# Reading a Minibinder Interface on Capsule Biosynthesis Phosphatase

A proline sits within a helix of our target, capsule biosynthesis phosphatase. Proline is unusual in that setting, since its ring leaves the backbone nitrogen with no hydrogen to donate. Around it lies a mixture of nonpolar, polar and charged side chains. What should a binder offer such a surface?

Target sequence: MKNLVIDLDYTICTPYENEDQVEDPALKYSQAAPIPDVIKKICEYKKNGFHITIHTSRNMRTYNGDVSAIIKNTLPIITEWLERHKVPYDAIVVGKPWCGNDGFYVDDKAIRPSEFRDLSYDQITELLNKEKI

Starting minibinder, 94 residues long: MSIEELLRRLPPEDREAYLEWLERFYRLYMKGGGKARSPKAVAEFRAAAVGVLAYYAQASIDRELYEELFERLRGASEEELEEVIRLLREMAEE

A model of the two together, with the target as the first chain:
């Protein structure tokens, strides 16, 4: 099974780039700027049979980890944005643990957004194989 | 089937929430008359009507309802989008 699990903020979009253009605080993410080269790559992977899951920590800090509140107040804005920018997706998962200002993720299947944008599937596979012992 | 009949098949709670989001996006993109009604503003609001509805579609077993609603909304004129808002407001008052 071919799964692409991909972050949203600072990966597919740059949040807050246009934040002062939105008077309604509930809609501040609606004007996040898309990252076209990443979206193009997602489209390529979808065409090649990948299932696309967007996994995001958006608003985990704002709602103190309350996933039900994030689903109610954040997810409609996410679906609106993805549809407007024609980002293909099969699933959206909110509630991803937030690393905080000084934290980071560690995972043997993870690559950086620049690697996703710039590398081929075969190059990514080779990169990930370096984590095998 | 008419757009009114399709909208009535949505759960009442979802219709009310959908209307609330549509009114927020309407203020963002359409801001009343004049320049707010440019073809770009209408296209952005149409995308919002589709995109917000996609959230409610994820939890539904009535896939044919949402597929038809998406088709209608993606092709909707400004007048048809205004009618959707009007119908949802009427249903909220019933």
């Amino acid at each position: 099974m071919k799964n692409l699990v991909i972050d949203l903020d600072y990966t597919i979009c740059t949040p807050y780039e246009n934040e002062d253009q939105v008077e309604d605080p509930a809609l501040k993410y609606s004007q996040a700027a898309p990252i076209p080269d990443v979206i193009k790559k997602i489209c390529e992977y979808k065409k090649n049979g990948f299932h696309i899951t967007i996994h995001t920590s958006r608003n985990m800090r704002t709602y103190n980890g309350d996933v039900s509140a994030i689903i109610k107040n954040t997810l409609p804005i996410i679906t609106e944005w993805l549809e407007r920018h024609k980002v293909p997706y099969d699933a959206i998962v909110v509630g991803k643990p937030w690393c905080g200002n000084d934290g980071f993720y560690v995972d043997d299947k993870a690559i950086r957004p620049s690697e996703f944008r710039d590398l081929s599937y075969d190059q990514i596979t080779e990169l990930l194989n370096k984590e095998k012992i | 089937m008419s757009i009114e009949e399709l909208l009535r098949r949505l759960p009442p709670e979802d219709r009310e929430a959908y209307l609330e989001w549509l009114e927020r996006f309407y203020r963002l993109y359409m801001k009343g008359g004049g320049k707010a009604r440019s073809p770009k503003a209408v296209a952005e609001f149409r995308a919002a009507a589709v995109g917000v509805l996609a959230y409610y579609a994820q939890a539904s077993i009535d896939r044919e309802l949402y597929e038809e609603l998406f088709e209608r909304l993606r092709g909707a004129s400004e007048e048809e989008l205004e009618e959707v808002i009007r119908l949802l407001r009427e249903m909220a008052e019933e």

All structures here are computational predictions, and every outcome is calculated from the modelled interface rather than measured. Each trial mutates the working design, meaning the best one so far. At first that is the starting minibinder, which has no reliable placement on the target.

## p.Ala59Arg

What happens when a long, positive arginine replaces alanine in the binder's third helix? Predicted binding stays about the same. Neither version settles into a trustworthy position, so there are no contacts to compare, and the mutation is not kept.

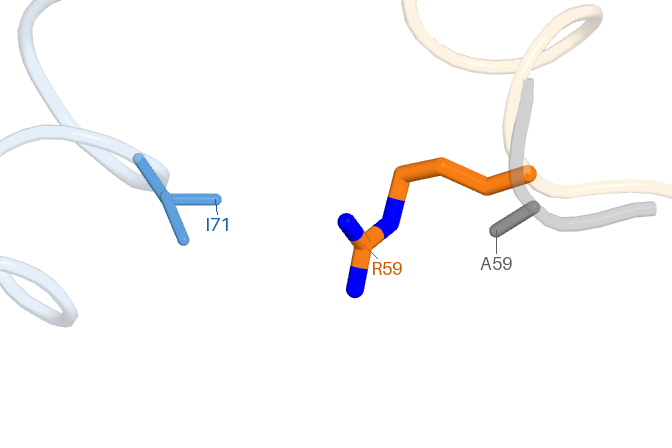
The binder's p.Ala59Arg is shown with target Ile71, with the old side chain in gray, the new one in orange and the target in blue. In every panel, a dashed line is a polar contact in that particular model; the discussion ignores those that don't recur across predictions.

## p.Val52Trp

How does the same helix take a bulky tryptophan in place of valine? The predicted effect is negative. Tryptophan offers more surface to bury, but the binder's placement remains uncertain, so contacts cannot explain the decline.

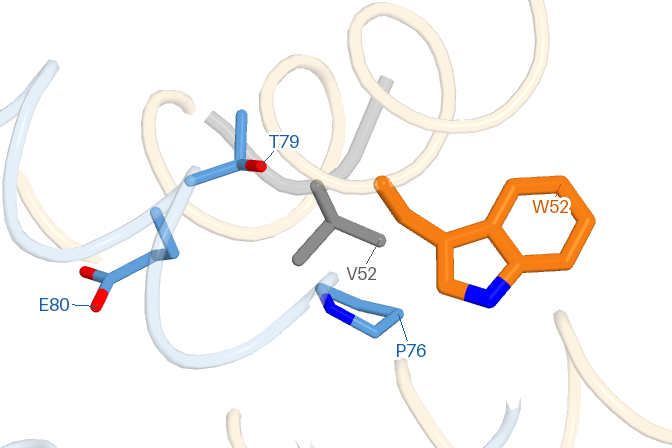
The binder's p.Val52Trp appears with target Pro76, Thr79 and Glu80.

## p.Ala48Lys

What about a lysine one turn earlier, at binder position 48? This mutation is expected to reduce affinity. A methyl group becomes a flexible, charged chain, again without a dependable complex to interpret.

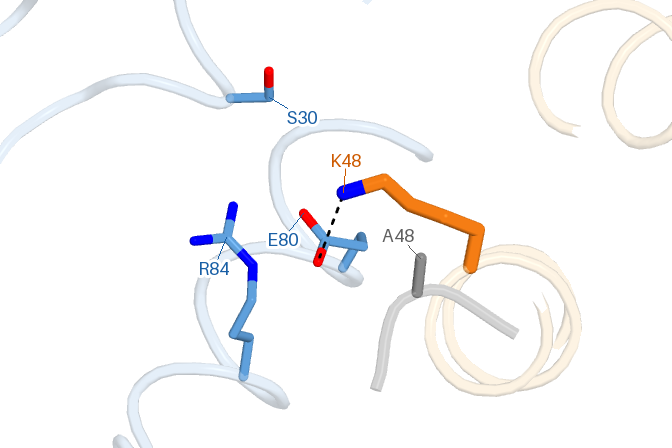
Target Ser30, Glu80 and Arg84 are drawn around the binder's p.Ala48Lys.

## p.Leu28Thr + p.Gly51Ser

What follows from putting small hydroxyl-bearing side chains into the binder's second and third helices? Predicted binding is weaker. The docking is still unresolved, and neither mutation can be blamed individually.

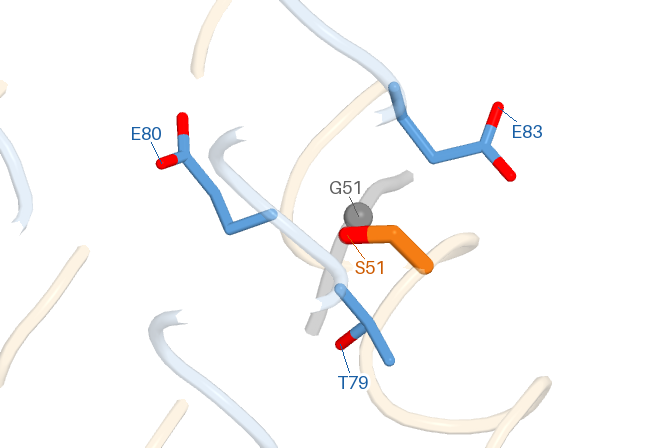
This view shows the binder's p.Gly51Ser with target Thr79, Glu80 and Glu83.

## p.Arg24Lys + p.Val52Lys

How does the binder fare with two lysines, one preserving a positive charge and one adding a charge? The pair has a negative predicted effect. No credible arrangement emerges to show why, and the starting sequence remains the working design.

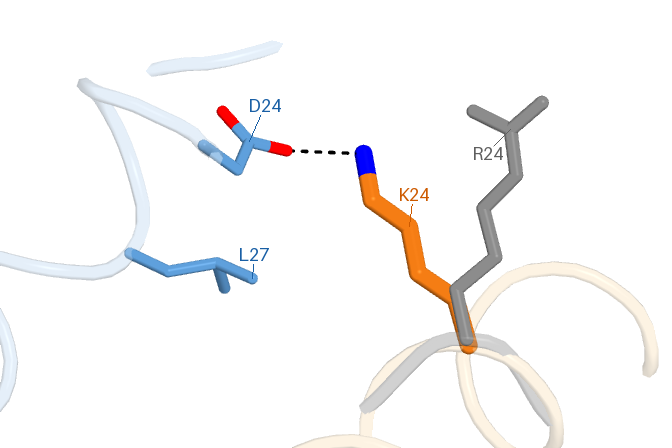
An overlay of the old and new binders shows p.Arg24Lys with target Asp24 and Leu27.

## p.Tyr55Gly + p.Ala59Arg

What if the binder's Tyr55 loses its whole side chain while position 59 becomes arginine? Predicted binding is far stronger, and both mutations enter the working design. The binder now takes a defined position, with the backbone of its Gly55 hydrogen-bonded to target Thr79 and its Arg59 resting against target Ile71.

Arginine alone made little difference, so removing the tyrosine is the deciding step, although glycine is untested without the arginine. Plausibly, the large ring kept the third helix from approaching the target.

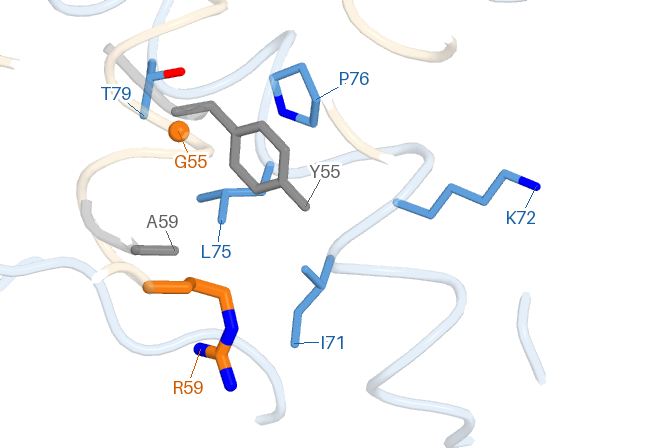
The binder's p.Tyr55Gly + p.Ala59Arg is shown with target Ile71, Lys72, Leu75, Pro76 and Thr79.

## p.Phe25Lys

With glutamates on the target nearby, how does lysine compare with phenylalanine at binder position 25? It is expected to reduce affinity greatly. The binder's Phe25 lies against target Leu27 and Glu80, whereas Lys25 forms a salt bridge with target Glu83 in a different binding arrangement. The new charge pair apparently cannot make up for the fit that the ring supported.

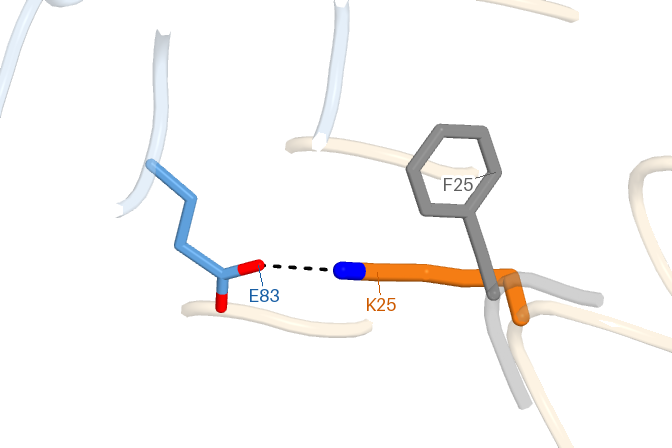
Superimposed binders show p.Phe25Lys with target Glu83.

## p.Trp21Phe + p.Gly55Tyr

What comes of a smaller aromatic ring at binder position 21, together with tyrosine back at 55? The predicted effect is strongly negative. In the working design, Trp21 touches target Ala26, Leu27, Asn73, Ile77 and the helical proline, Pro76, while Gly55 bonds to target Thr79. The variant can no longer be placed reliably. Renewed crowding by tyrosine would fit the earlier trials, but the loss of tryptophan may also contribute.

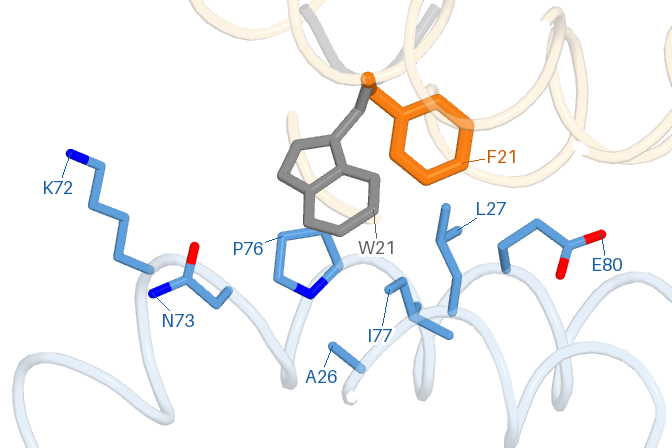
The binder's p.Trp21Phe is drawn with target Ala26, Leu27, Lys72, Asn73, Pro76, Ile77 and Glu80.

## p.Tyr29Trp

How does exchanging tyrosine for tryptophan at binder position 29 turn out? Modelled binding weakens. The binder's Tyr29 hydrogen-bonds to target Glu80 and Arg84 and also leans on that arginine, while Trp29 makes no lasting contact. A backbone hydrogen bond appears between binder Gly51 and target Glu80, but packing is lost elsewhere. This polar spot seems to suit tyrosine's hydroxyl, which can both donate and accept hydrogen bonds.

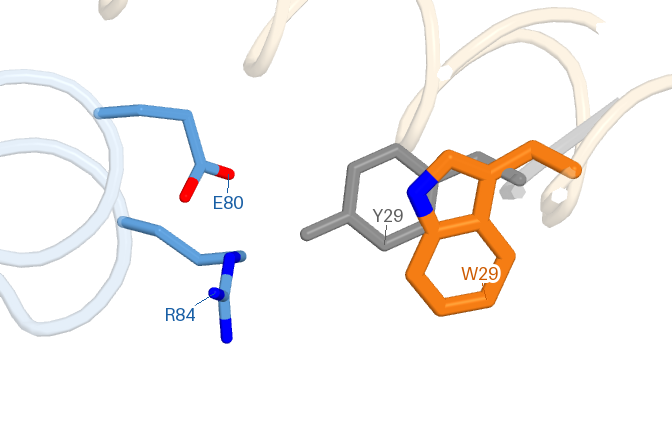
Target Glu80 and Arg84 accompany the binder's p.Tyr29Trp.

## p.Leu28Phe

How does exchanging leucine for phenylalanine at the neighboring position turn out? It is expected to enhance affinity, and Phe28 joins the working design. The binder's Leu28 reaches only target Leu27, but the ring extends to target Val22, Ser30 and Gln31 as well. Binder Tyr29 also gains packing against target Glu80.

In return, binder Trp21 lets go of target Ala26 and Leu27, and binder Gly55 loses its bond to target Thr79. The broader coverage probably outweighs those costs.

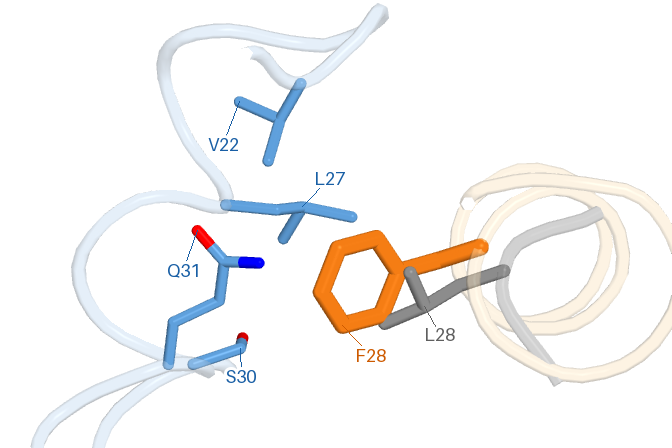
The binder's p.Leu28Phe appears with target Val22, Leu27, Ser30 and Gln31.

## p.Gly51Asn + p.Gly55Thr

What happens when two glycines in the binder's third helix acquire polar side chains? Predicted binding is weaker. Beforehand, binder Gly51 hydrogen-bonds through its backbone to target Thr79, and binder Gly55 only grazes target Leu75 and Thr79. Afterward, Asn51 meets target Glu80 and Glu83, and Thr55 meets target Leu75 and Pro76.

Meanwhile, binder Tyr29 loses its hold on target Glu80, and binder Phe28 leaves target Ser30. The added bulk may buy local contacts at the expense of better ones, though the two mutations cannot be judged separately.

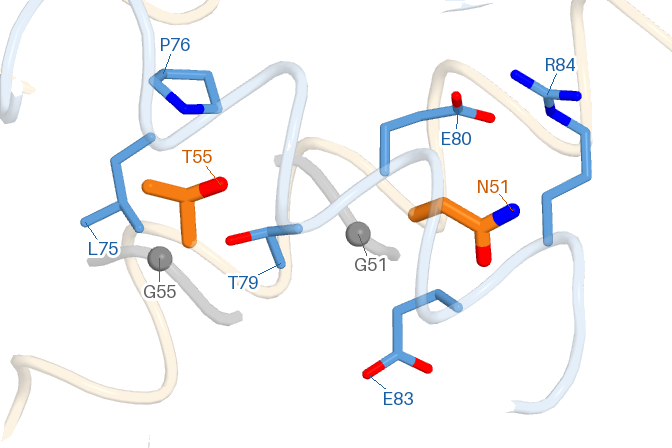
The binder's p.Gly51Asn + p.Gly55Thr is shown with target Leu75, Pro76, Thr79, Glu80, Glu83 and Arg84.

## p.Arg74Met

How does methionine, long but uncharged, compare with arginine in the binder's fourth helix? The computed effect is large and negative. The salt bridge from binder Arg74 to target Glu83 is gone, and the whole binder's position becomes uncertain. That charge pair likely helps anchor the complex.

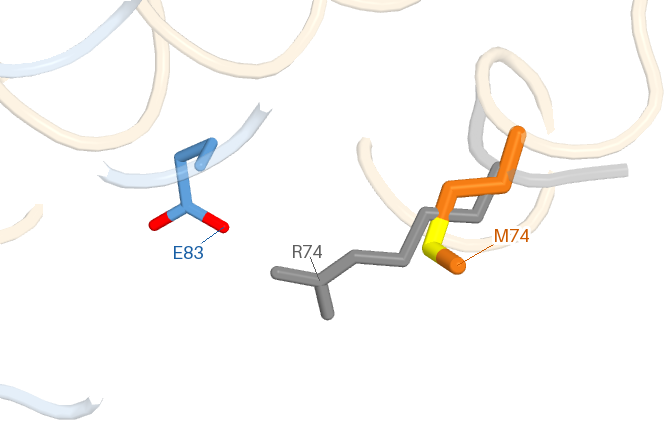
The binder's p.Arg74Met is pictured with target Glu83.

## p.Phe25Ser

What does a small, polar serine do at binder position 25? Predicted binding becomes much weaker. Without the ring against target Leu27 and Glu80, no dependable docking remains. Serine is neutral, which suggests that lysine's earlier result was not simply a matter of charge.

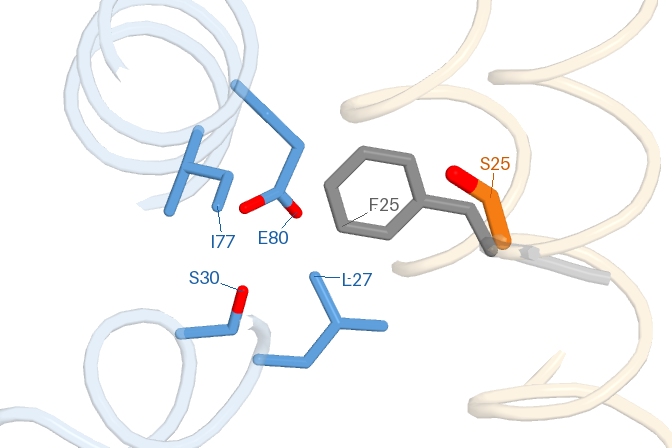
Laid onto the working design, the binder's p.Phe25Ser is shown with target Leu27, Ser30, Ile77 and Glu80.

## p.Phe25Gly

And what does glycine do at that position? It too is expected to reduce affinity sharply. Nothing is left to cover target Leu27 and Glu80, and the binder has no clear seat. Compare binder position 55: trading a ring for glycine can remove an obstacle in one place and, it seems, a support in another.

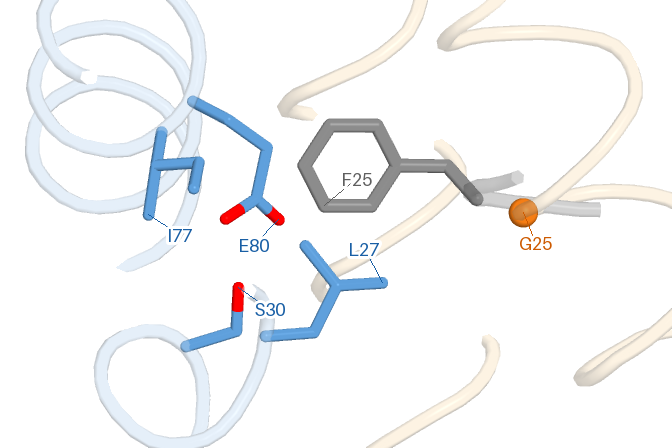
An overlay on the working design shows the binder's p.Phe25Gly with target Leu27, Ser30, Ile77 and Glu80.

## p.Phe28Glu

What results from a negatively charged glutamate at binder position 28? Modelled binding is far weaker. Glu28 still touches target Val22 and Leu27 and hydrogen-bonds to the backbone of target Glu23 and Asp24, but it gives up target Ser30 and Gln31.

Farther away, binder Arg74 loses its salt bridge to target Glu83, binder Val50 leaves the same glutamate, and binder Tyr29 stops leaning on target Arg84. Some earlier contacts return, yet placing an acid beside an acidic loop may unsettle the wider interface.

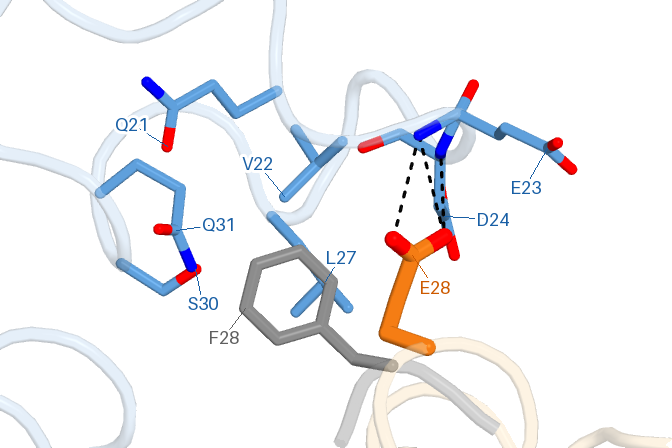
The binder's p.Phe28Glu is drawn with target Gln21, Val22, Glu23, Asp24, Leu27, Ser30 and Gln31.

## p.Phe25His

How does histidine, another aromatic residue, perform at binder position 25? The predicted effect is strongly negative. Phenylalanine's fit against target Leu27 and Glu80 gives way to an unresolved complex. Histidine is smaller and more polar, so together with lysine, serine and glycine it points to a need for nonpolar bulk here.

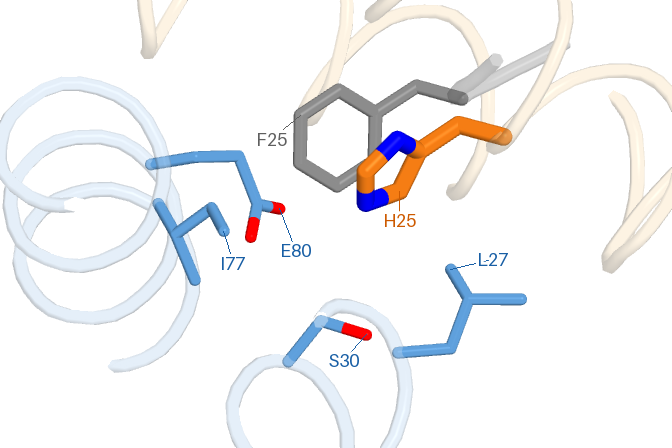
Superimposed on the working design, the binder's p.Phe25His appears with target Leu27, Ser30, Ile77 and Glu80.

## p.Glu44Val

What changes when valine replaces glutamate at binder position 44? Affinity is expected to fall. Both side chains touch target Arg84, while binder Phe28 loses contact with target Ser30 in the variant. The contacts explain little. Glutamate may offer general attraction to the arginine even without a salt bridge, and valine is usually less comfortable in a helix.

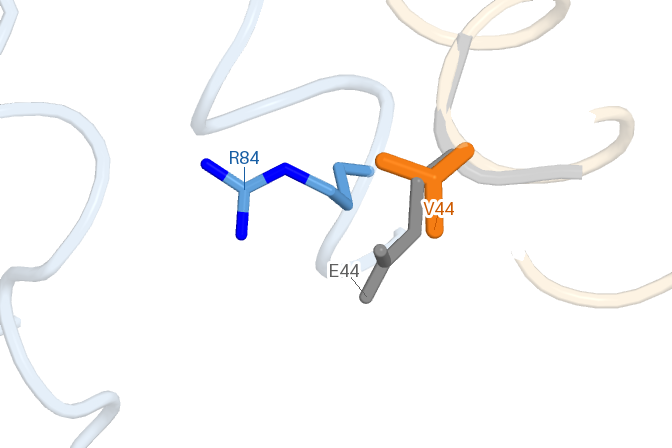
Target Arg84 is shown beside the binder's p.Glu44Val.

## p.Phe70Arg

What changes when arginine replaces phenylalanine at binder position 70? Predicted binding is stronger, and the working design takes on Arg70. Phe70 has no persistent partner on the target, whereas the arginine forms a salt bridge with target Glu83, alongside binder Arg74 one turn away. Binder Ala54 also settles against target Thr79. The gain plausibly comes from giving an unengaged position a charge that complements the target.

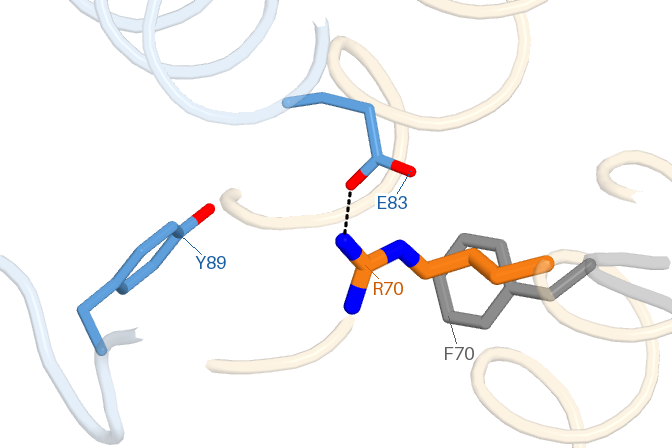
The binder's p.Phe70Arg appears with target Glu83 and Tyr89.

## p.Trp21Asn

How does a compact asparagine compare with tryptophan at binder position 21? It is expected to reduce affinity substantially. Trp21 covers target Asn73, Pro76 and Ile77, while Asn21 merely brushes the proline and isoleucine. Binder Tyr29 also loses its grip on target Glu80. New contacts elsewhere, such as binder Arg24 against target Ala26, apparently cannot replace the broad indole ring.

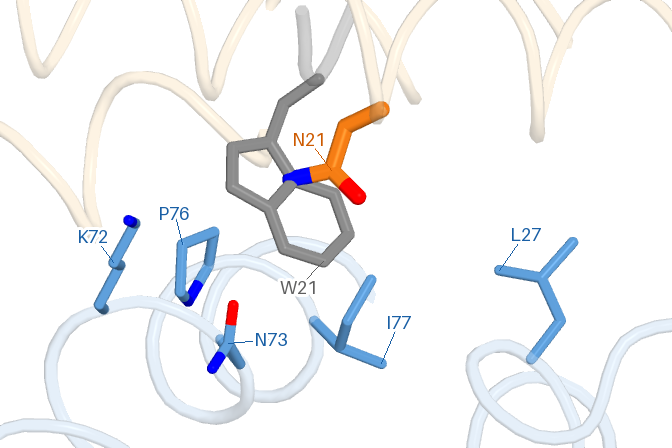
The binder's p.Trp21Asn is shown with target Leu27, Lys72, Asn73, Pro76 and Ile77.

## The resulting design

The best design overall carries p.Leu28Phe + p.Tyr55Gly + p.Ala59Arg + p.Phe70Arg. Its predicted binding is far stronger than that of the starting minibinder, and its interface is modelled with confidence.

Final sequence: MSIEELLRRLPPEDREAYLEWLERFYRFYMKGGGKARSPKAVAEFRAAAVGVLAGYAQRSIDRELYEELRERLRGASEEELEEVIRLLREMAEE

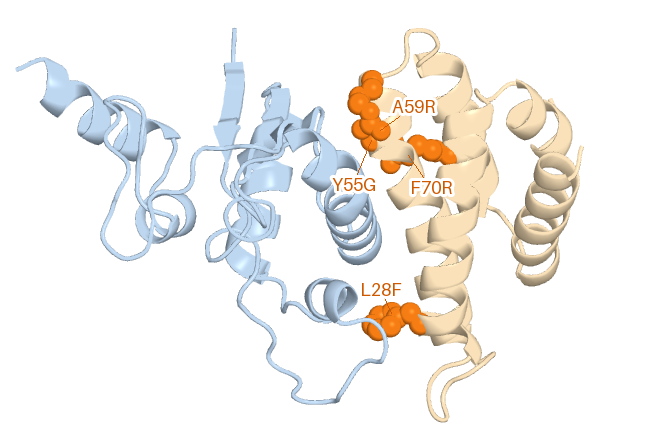
The whole final complex shows the target in pale blue, the binder in pale orange and the side chains that differ from the start as orange spheres.

## What does this target want from a binder?

On the binder's second helix, the predictions favor large aromatic side chains. Trp21 covers target Asn73, Pro76 and Ile77; Phe25 lies on target Leu27, Ile77 and Glu80; and Phe28 reaches target Val22, Leu27 and Ser30. Tyr29 adds hydrogen bonds to target Glu80 and Arg84, and Arg24 pairs with target Asp24.

Where the binder's third helix crosses target Pro76 and Thr79, the predictions favor small residues: Gly51, Val52, Ala54 and Gly55. Farther along, binder Gln58 bonds to the backbone of target Ile92 and binder Arg59 touches target Ile71, though neither has a demonstrated benefit of its own. Complementary charge is also favored, with binder Arg70 and Arg74 facing target Glu83 and binder Glu44 beside target Arg84.

The models argue against small or polar replacements at binder positions 21, 25 and 28, tryptophan at 29, valine at 44, added bulk at 51 and 55 together, and loss of the charge at 74. They favor adding contacts where the aromatic packing, the close approach of the third helix and the pairing with target Glu83 all survive.